Swapping side chains on a nanobody against a DUF4258 protein

The target is a DUF4258 domain-containing protein from Rhodospirillaceae: MARRNVPTPIFPAHTKRLHALVSAHDCGFKYTFHALEEMTKADILRNDVEYVLRRATVQKVEQNQFEETWNCVGSDMDERRLEIVVVAYEREIKIKIITAWVRRP

The binder starts as this nanobody, numbered sequentially along its chain: QVQLVESGGGLVQAGDSLRLSCAASGRTFDIDIMGWFRQAPGKERERVASIDLVLDSTDYADSVKGRFTISRDNAKRTLYLQMNTLKPEDTAVYYCAALLFSGETYWGQGTQVTVSS

Predicted complex (target, then binder):
């Protein structure tokens, strides 16, 4: 069956690593000031981010000169589709939240 | 916008030490990571050391571990690179860089470090 649209890329290995990381009992969530500003504009709470990341899929992986970022997409408890950009520190059991916004359909 | 100005480069002999400084100005509040890169003639620019200002963690290239130390002062507007036990292979232009939360990177103009045998 042919698809109507080109599917959004999904990174299954990164998604598995994301879920393992954020489900760890002692996972530290660290928010940049920029992330907190963007979350305030969109009425996104820290609990929304944590809920989404446990269920999200990694849709984009990018490398810059310093770090690798993952764009994680999922729905919050209010059924909003969120996109959350993170850096995963699996050895330290930490995740840095760079930004978050509500996706438009 | 952020402006970065490096200083402290020079000509030294193998085994010597140098301390590089990077003065940051402008909207420094938006900086996520600062770091030092270097580029030798005919080579690609490489990361030397970085400090993540959100996590307060440092990272070093293998070639400089144990010899170089990245740090910043309490005002968080000056980045340092202490370079000990310098080798001719460390000869390069050294650049300060800042990654902003936007994903944009700002660079200084560079400072030359030359290590003679």
């Amino acid at each position: 069956m042919a698809r109507r649209n080109v599917p959004t890329p999904i990174f299954p290995a990164h998604t598995k690593r994301l879920h393992a990381l954020v489900s760890a009992h002692d996972c530290g969530f660290k928010y940049t000031f920029h992330a907190l500003e963007e979350m305030t504009k969109a009425d996104i709470l820290r609990n929304d981010v944590e809920y989404v990341l446990r269920r999200a899929t990694v849709q984009k992986v990018e490398q810059n000169q310093f770090e690798e970022t993952w764009n994680c997409v999922g729905s919050d408890m209010d059924e909003r589709r969120l996109e959350i950009v993170v850096v995963a520190y699996e050895r330290e059991i930490k995740i840095k939240i760079i930004t978050a916004w509500v996706r438009r359909p | 916008q952020v402006q970065l100005v490096e200083s402290g480069g020079g000509l030294v002999q193998a085994g010597d030490s140098l301390r590089l400084s990077c003065a940051a100005s402008g909207r420094t509040f938006d900086i996520d990571i600062m770091g030092w890169f270097r580029q030798a003639p005919g080579k690609e620019r490489e990361r030397v050391a970085s400090i993540d200002l959100v996590l307060d963690s440092t990272d070093y290239a293998d070639s400089v571990k144990g010899r170089f130390t990245i740090s910043r002062d309490n005002a968080k507007r000056t980045l340092y690179l202490q370079m000990n036990t310098l080798k001719p292979e460390d000869t390069a232009v050294y650049y300060c860089a800042a990654l902003l939360f936007s994903g944009e990177t700002y660079w200084g103009q560079g400072t030359q470090v030359t290590v003679s045998s």

Every structure and binding effect here comes from computation, not measurement.

Our first mutant has two swaps, S to Y at position 50 and L to T at position 99. It scores below the parent, our best design so far. The binder's S50 and L99 both rest against the target's F66, with L99 also reaching E67. The mutant has no reliable pose, so we cannot trace its contacts or blame either swap alone.

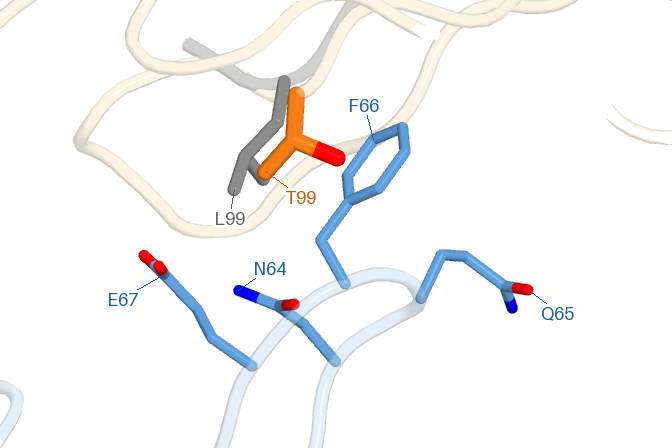
L to T at position 99 near target N64, Q65, F66 and E67, with the old side chain gray, the new one orange and target residues blue. Here and below, any dashes link polar atoms that lie close in one sampled model; the text goes by what most predictions agree on, which may be fewer bonds.

Next comes F to L at position 29, in CDR1, and the score is essentially unchanged. Neither hydrophobic side chain makes lasting contact with the target, which may explain the indifference. We keep the parent.

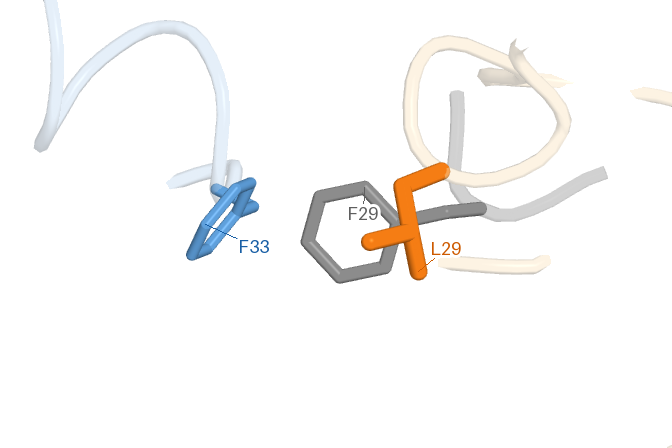
F to L at position 29, with the target's F33.

F to Y at position 101, in CDR3, is computed to be favorable. The phenylalanine lies against the target's T32 and H34, and the tyrosine keeps H34. Its hydroxyl may suit these polar neighbors, though no new hydrogen bond appears. This mutant becomes the parent.

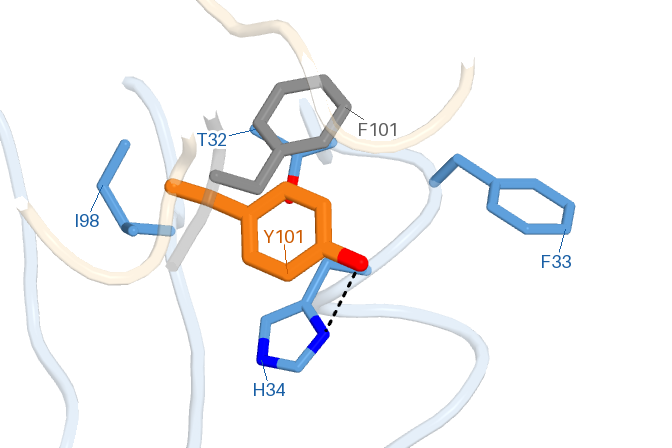
F to Y at position 101, with target T32, F33, H34 and I98.

Now we combine L to M at position 55 with G to R at position 103, for a predicted gain. In CDR2, leucine touches the target's K30 and Y89, while the longer, flexible methionine also reaches K94 and K96, plausibly along their carbon stems. In CDR3, arginine replaces an uninvolved glycine, forming a salt bridge with target E67 and leaning on I98. Either could help, and both are carried forward.

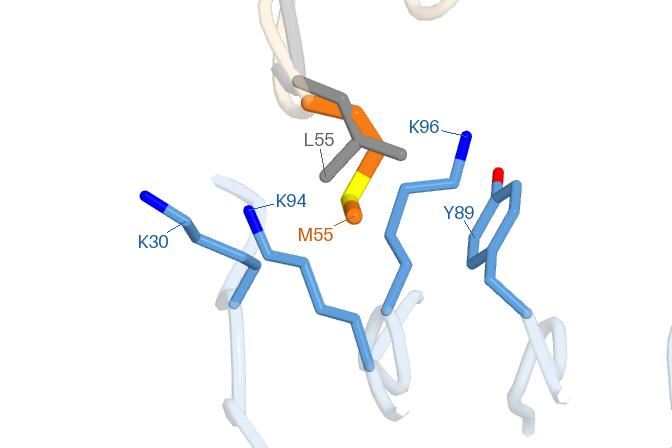
L to M at position 55, with target K30, Y89, K94 and K96.

With V to F at position 54, the mutant is far inferior by the score. This CDR2 valine sits against the target's T32 and K96, and the ring adds K30 and Y31. More contact need not mean a better fit, and the ring may be too bulky here. Valine stays.

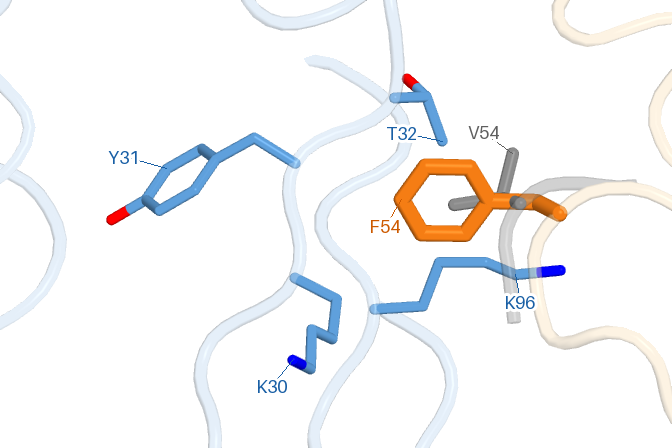
V to F at position 54, with target K30, Y31, T32 and K96.

We pair D to E at position 52 with R to H at position 103, and the result scores far below the parent. The binder's D52 hydrogen-bonds to target Y89 and forms a salt bridge with K96, despite sitting near the acidic E67, while R103 pairs with E67. Glutamate is longer than aspartate, and histidine is shorter than arginine and mostly uncharged, so either could upset this network. Without a trustworthy pose we cannot say which, and we drop both.

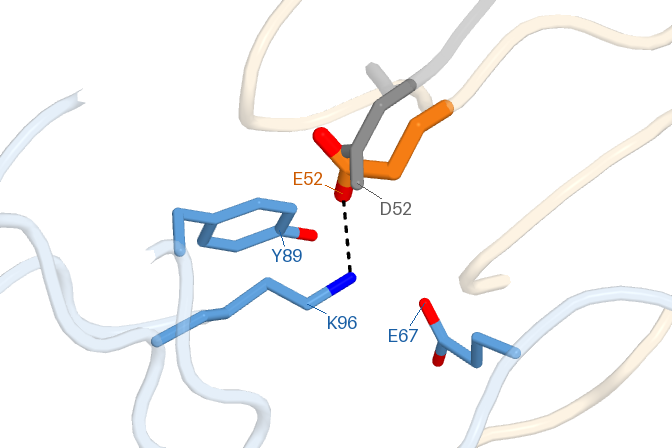
D to E at position 52, with target E67, Y89 and K96.

I to T at position 33, in CDR1, gives a predicted loss. Isoleucine covers the target's F66 and E67, whereas threonine retains only F66. A smaller, more polar side chain probably fills this spot less well, and the parent stands.

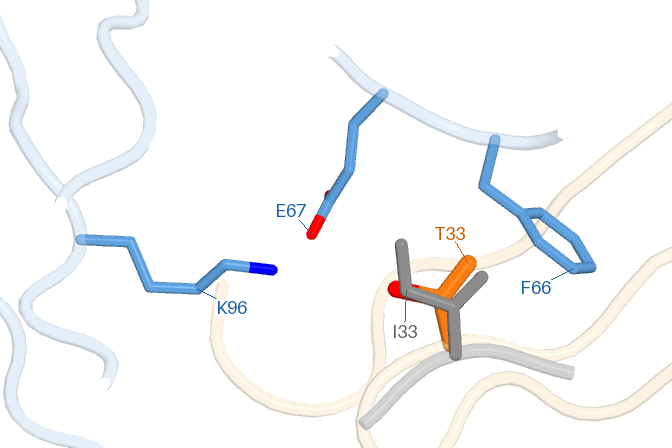
I to T at position 33, with target F66, E67 and K96.

The mutant with Y to N at position 101 is superior by the score. Asparagine holds on to target H34 but leaves T32, which the binder's D32 now touches. D32 gives up both its salt bridge with target K96 and its awkward proximity to E67. The binder's S102 settles on target I98, and its L99 leaves N64. Perhaps a small polar residue lets the loops seat better. This is our new parent.

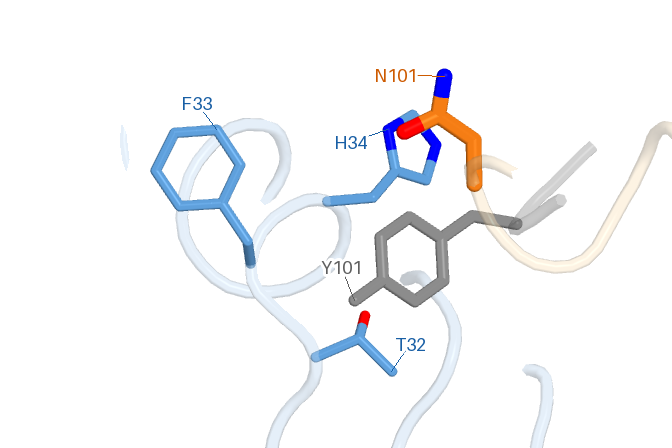
Y to N at position 101, with target T32, F33 and H34.

On this background we try V to F at position 54 again, and it is computed to be strongly unfavorable. The ring again spreads onto target K30 and Y31. The binder's L99 gains E67, but its D52 loses the K96 salt bridge, M55 loses K30 and D32 loses T32. The ring seems to displace its neighbors, so we discard it.

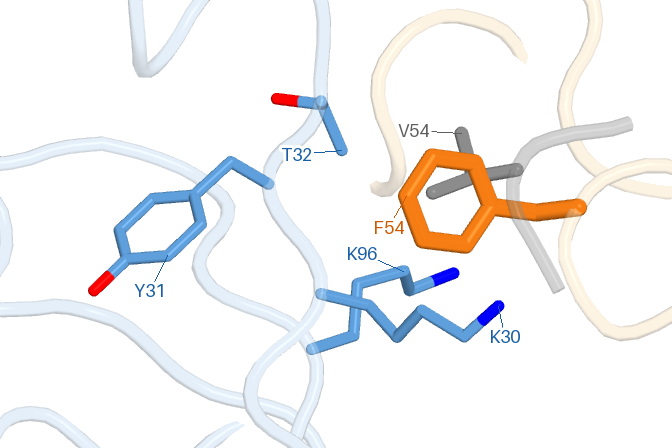
V to F at position 54, with target K30, Y31, T32 and K96.

V to F at position 54 together with L to G at position 100 brings a large predicted loss. Neither residue at binder position 100 steadily engages the target, and the ring makes the same contacts as before. The pose shifts: the binder's R103 gains a salt bridge to E67, while its D32, S50 and N101 lose target T32, F66 and H34, respectively. Any flexibility from glycine fails to rescue the ring, and we keep neither swap.

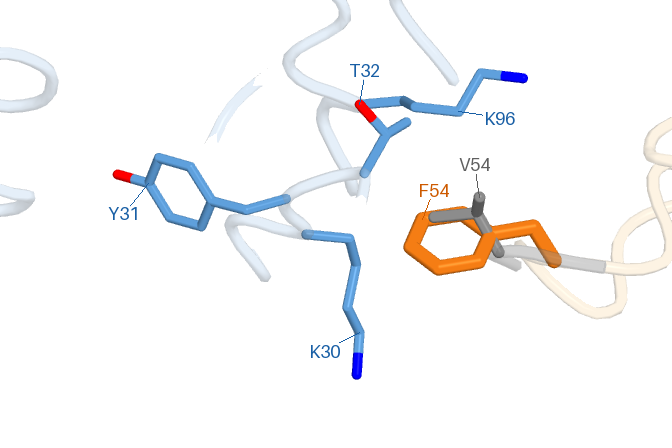
V to F at position 54, with target K30, Y31, T32 and K96.

T to A at position 105, in CDR3, scores below the parent. Threonine hydrogen-bonds to the target's Q65, while alanine, lacking a hydroxyl, touches F66 instead. Elsewhere the binder's S50 and S102 lose their contacts, and its D32 moves back toward target E67 and K96. The hydrogen bond may help hold the loop in place, and threonine stays.

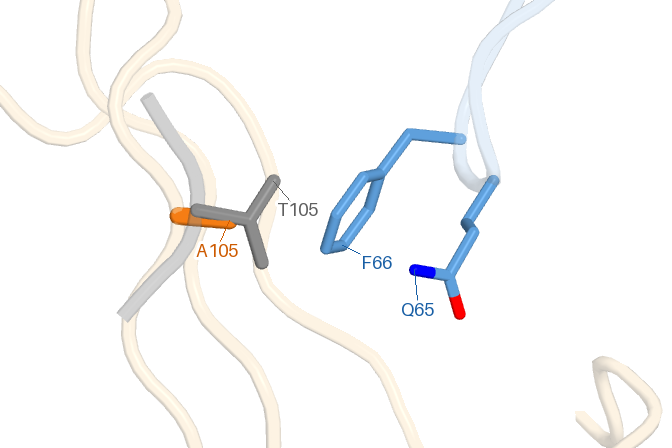
T to A at position 105, with target Q65 and F66.

For R to Y at position 103, the score is about level. In the current parent, arginine only grazes the target's T99, without its earlier salt bridge, and tyrosine finds no stable partner. Arginine therefore looks dispensable on this background, though we retain it.

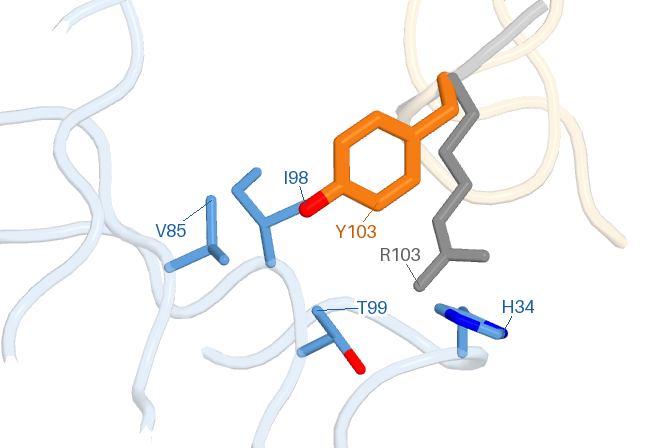
R to Y at position 103, with target H34, V85, I98 and T99.

G to R at position 35, in CDR1, is far inferior by the score. Glycine just brushes the target's F66, whereas arginine presses against it and hydrogen-bonds to the backbone of Q65 and F66. The binder's L99 gains E67, but its I33 loses E67, S50 loses F66, and T105 trades its Q65 bond for contact with F66. Glycine probably leaves room that the target needs, and we keep it.

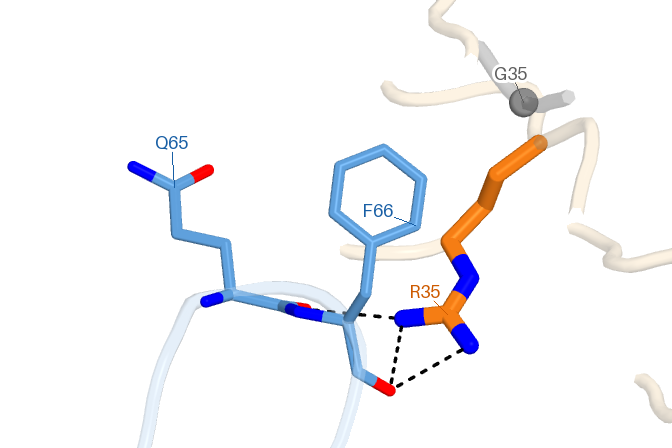
G to R at position 35, with target Q65 and F66.

Then we take I to F at position 33, which scores far below the parent. The ring touches target F66 but not E67. The binder's S50 also comes away from F66, and its T105 and W107 from Q65. Taken with the threonine result, this suggests a spot sized for isoleucine, which stays.

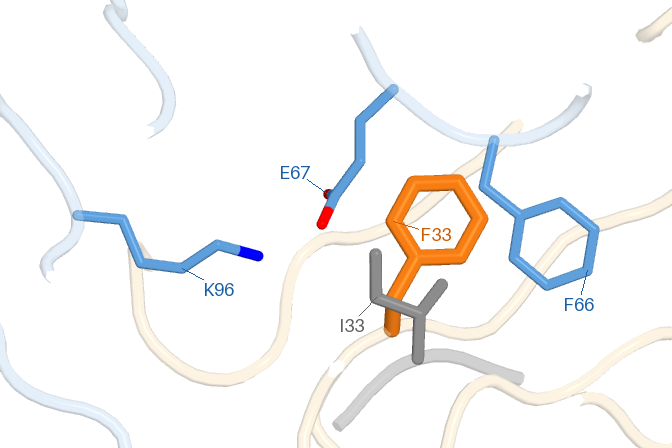
I to F at position 33, with target F66, E67 and K96.

L to M at position 99 is computed to be roughly neutral. Leucine in this CDR3 position meets the target's F66, and methionine extends to N64 and E67 as well. Hydrophobic contact with F66 may be what matters, with the extra reach adding little. The parent is unchanged.

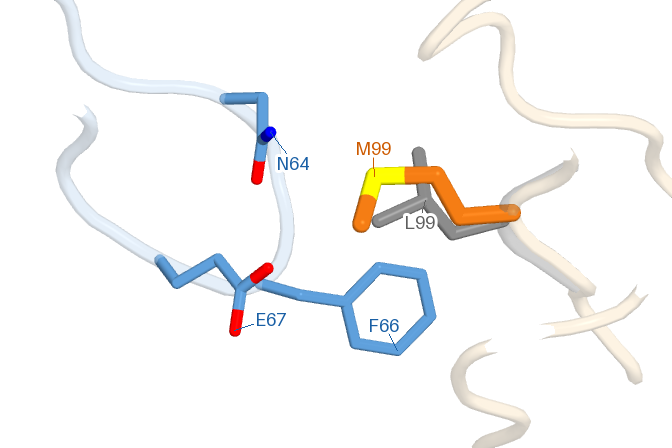
L to M at position 99, with target N64, F66 and E67.

V to I at position 54 scores on a par with the parent. Both branched side chains lie against target T32 and K96, so the site appears to accept an extra carbon, though not a phenyl ring. We stay with valine.

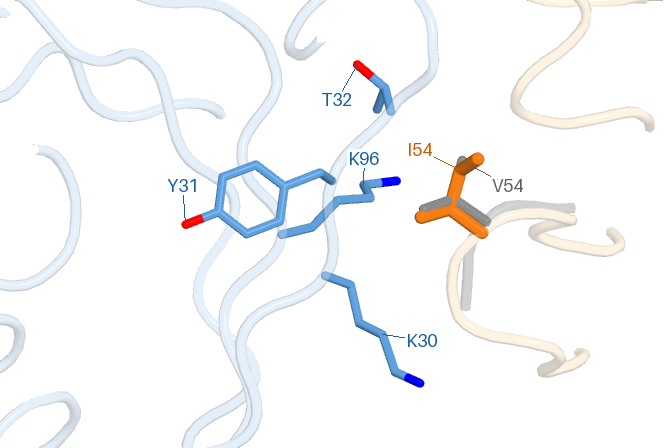
V to I at position 54, with target K30, Y31, T32 and K96.

Combining D to S at position 56 with N to Y at position 101 yields a predicted loss. Binder position 56, in CDR2, has no lasting contact either way. Tyrosine keeps target H34, but the binder's D32 returns from T32 to E67 and K96, and its S102 leaves I98. This reverses the rearrangement seen with asparagine, making tyrosine the likelier cause, although the swaps are not separated. Neither is kept.

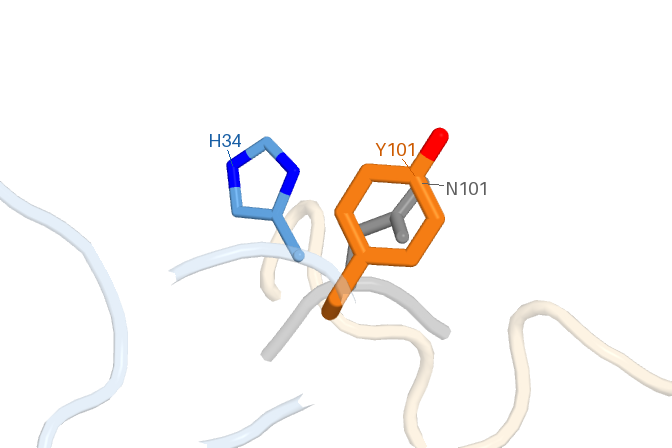
N to Y at position 101, with the target's H34.

S to R at position 50, in CDR2, is computed to be unfavorable. Serine sits against the target's F66. Arginine hydrogen-bonds to that residue's backbone instead, while the binder's T105 loses its bond to Q65. A long side chain may crowd this target loop, so serine remains.

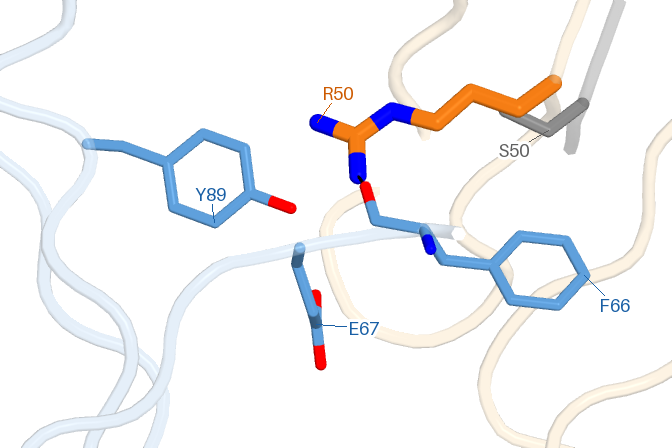
S to R at position 50, with target F66, E67 and Y89.

S to K at position 57 with N to Y at position 101 is inferior by the score. In CDR2, lysine replaces an unengaged serine and forms a salt bridge to target E92. Tyrosine touches target T32 and H34, and the binder's D32 and S102 shift as in the previous tyrosine mutant. Whatever the new bridge offers, it apparently does not offset the tyrosine, and we keep the parent.

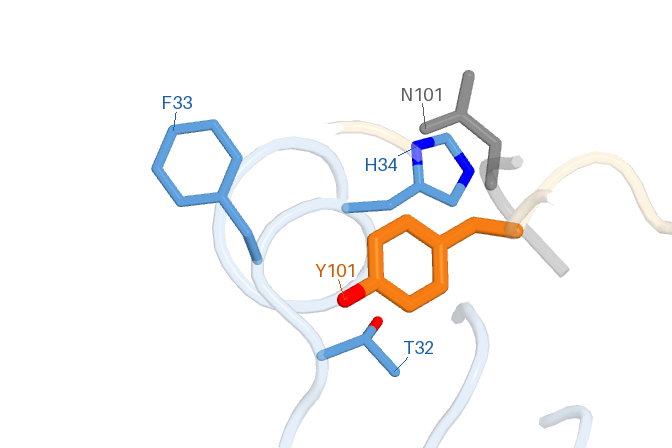
N to Y at position 101, with target T32, F33 and H34.

The best design overall carries M55, N101 and R103: QVQLVESGGGLVQAGDSLRLSCAASGRTFDIDIMGWFRQAPGKERERVASIDLVMDSTDYADSVKGRFTISRDNAKRTLYLQMNTLKPEDTAVYYCAALLNSRETYWGQGTQVTVSS

It scores far above the starting nanobody, with moderate confidence in the predicted interface.

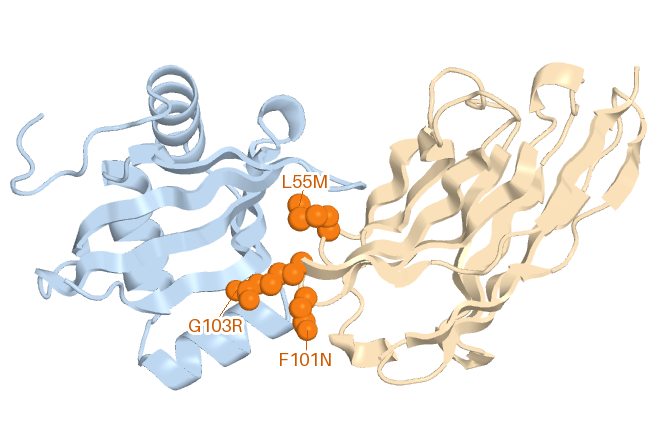
The final complex, with the target pale blue, the binder pale orange and side chains that differ from the start as orange spheres.

So what does this target want? The predictions favor a close fit around its Q65, F66 and E67 loop. The binder surrounds F66 with I33, F37, S50, A97 and L99, and meets Q65 with F37, W107 and a hydrogen bond from T105. Keep isoleucine at 33, small residues at 35 and 50, leucine or methionine at 99, and the hydroxyl at 105.

Around the target's K96, they favor a compact branched residue at binder position 54. They also support keeping D52, which links K96 and Y89, and M55, which lies along the lysines, although neither was tested alone. Beside the target's H34, small polar asparagine at 101 is preferred to an aromatic ring, while 103 appears tolerant.

Above all, the predictions argue against phenylalanine at 33 or 54 and arginine at 35 or 50. These bulky residues touch the target, sometimes with new hydrogen bonds, but appear to cost the contacts their neighbors already make.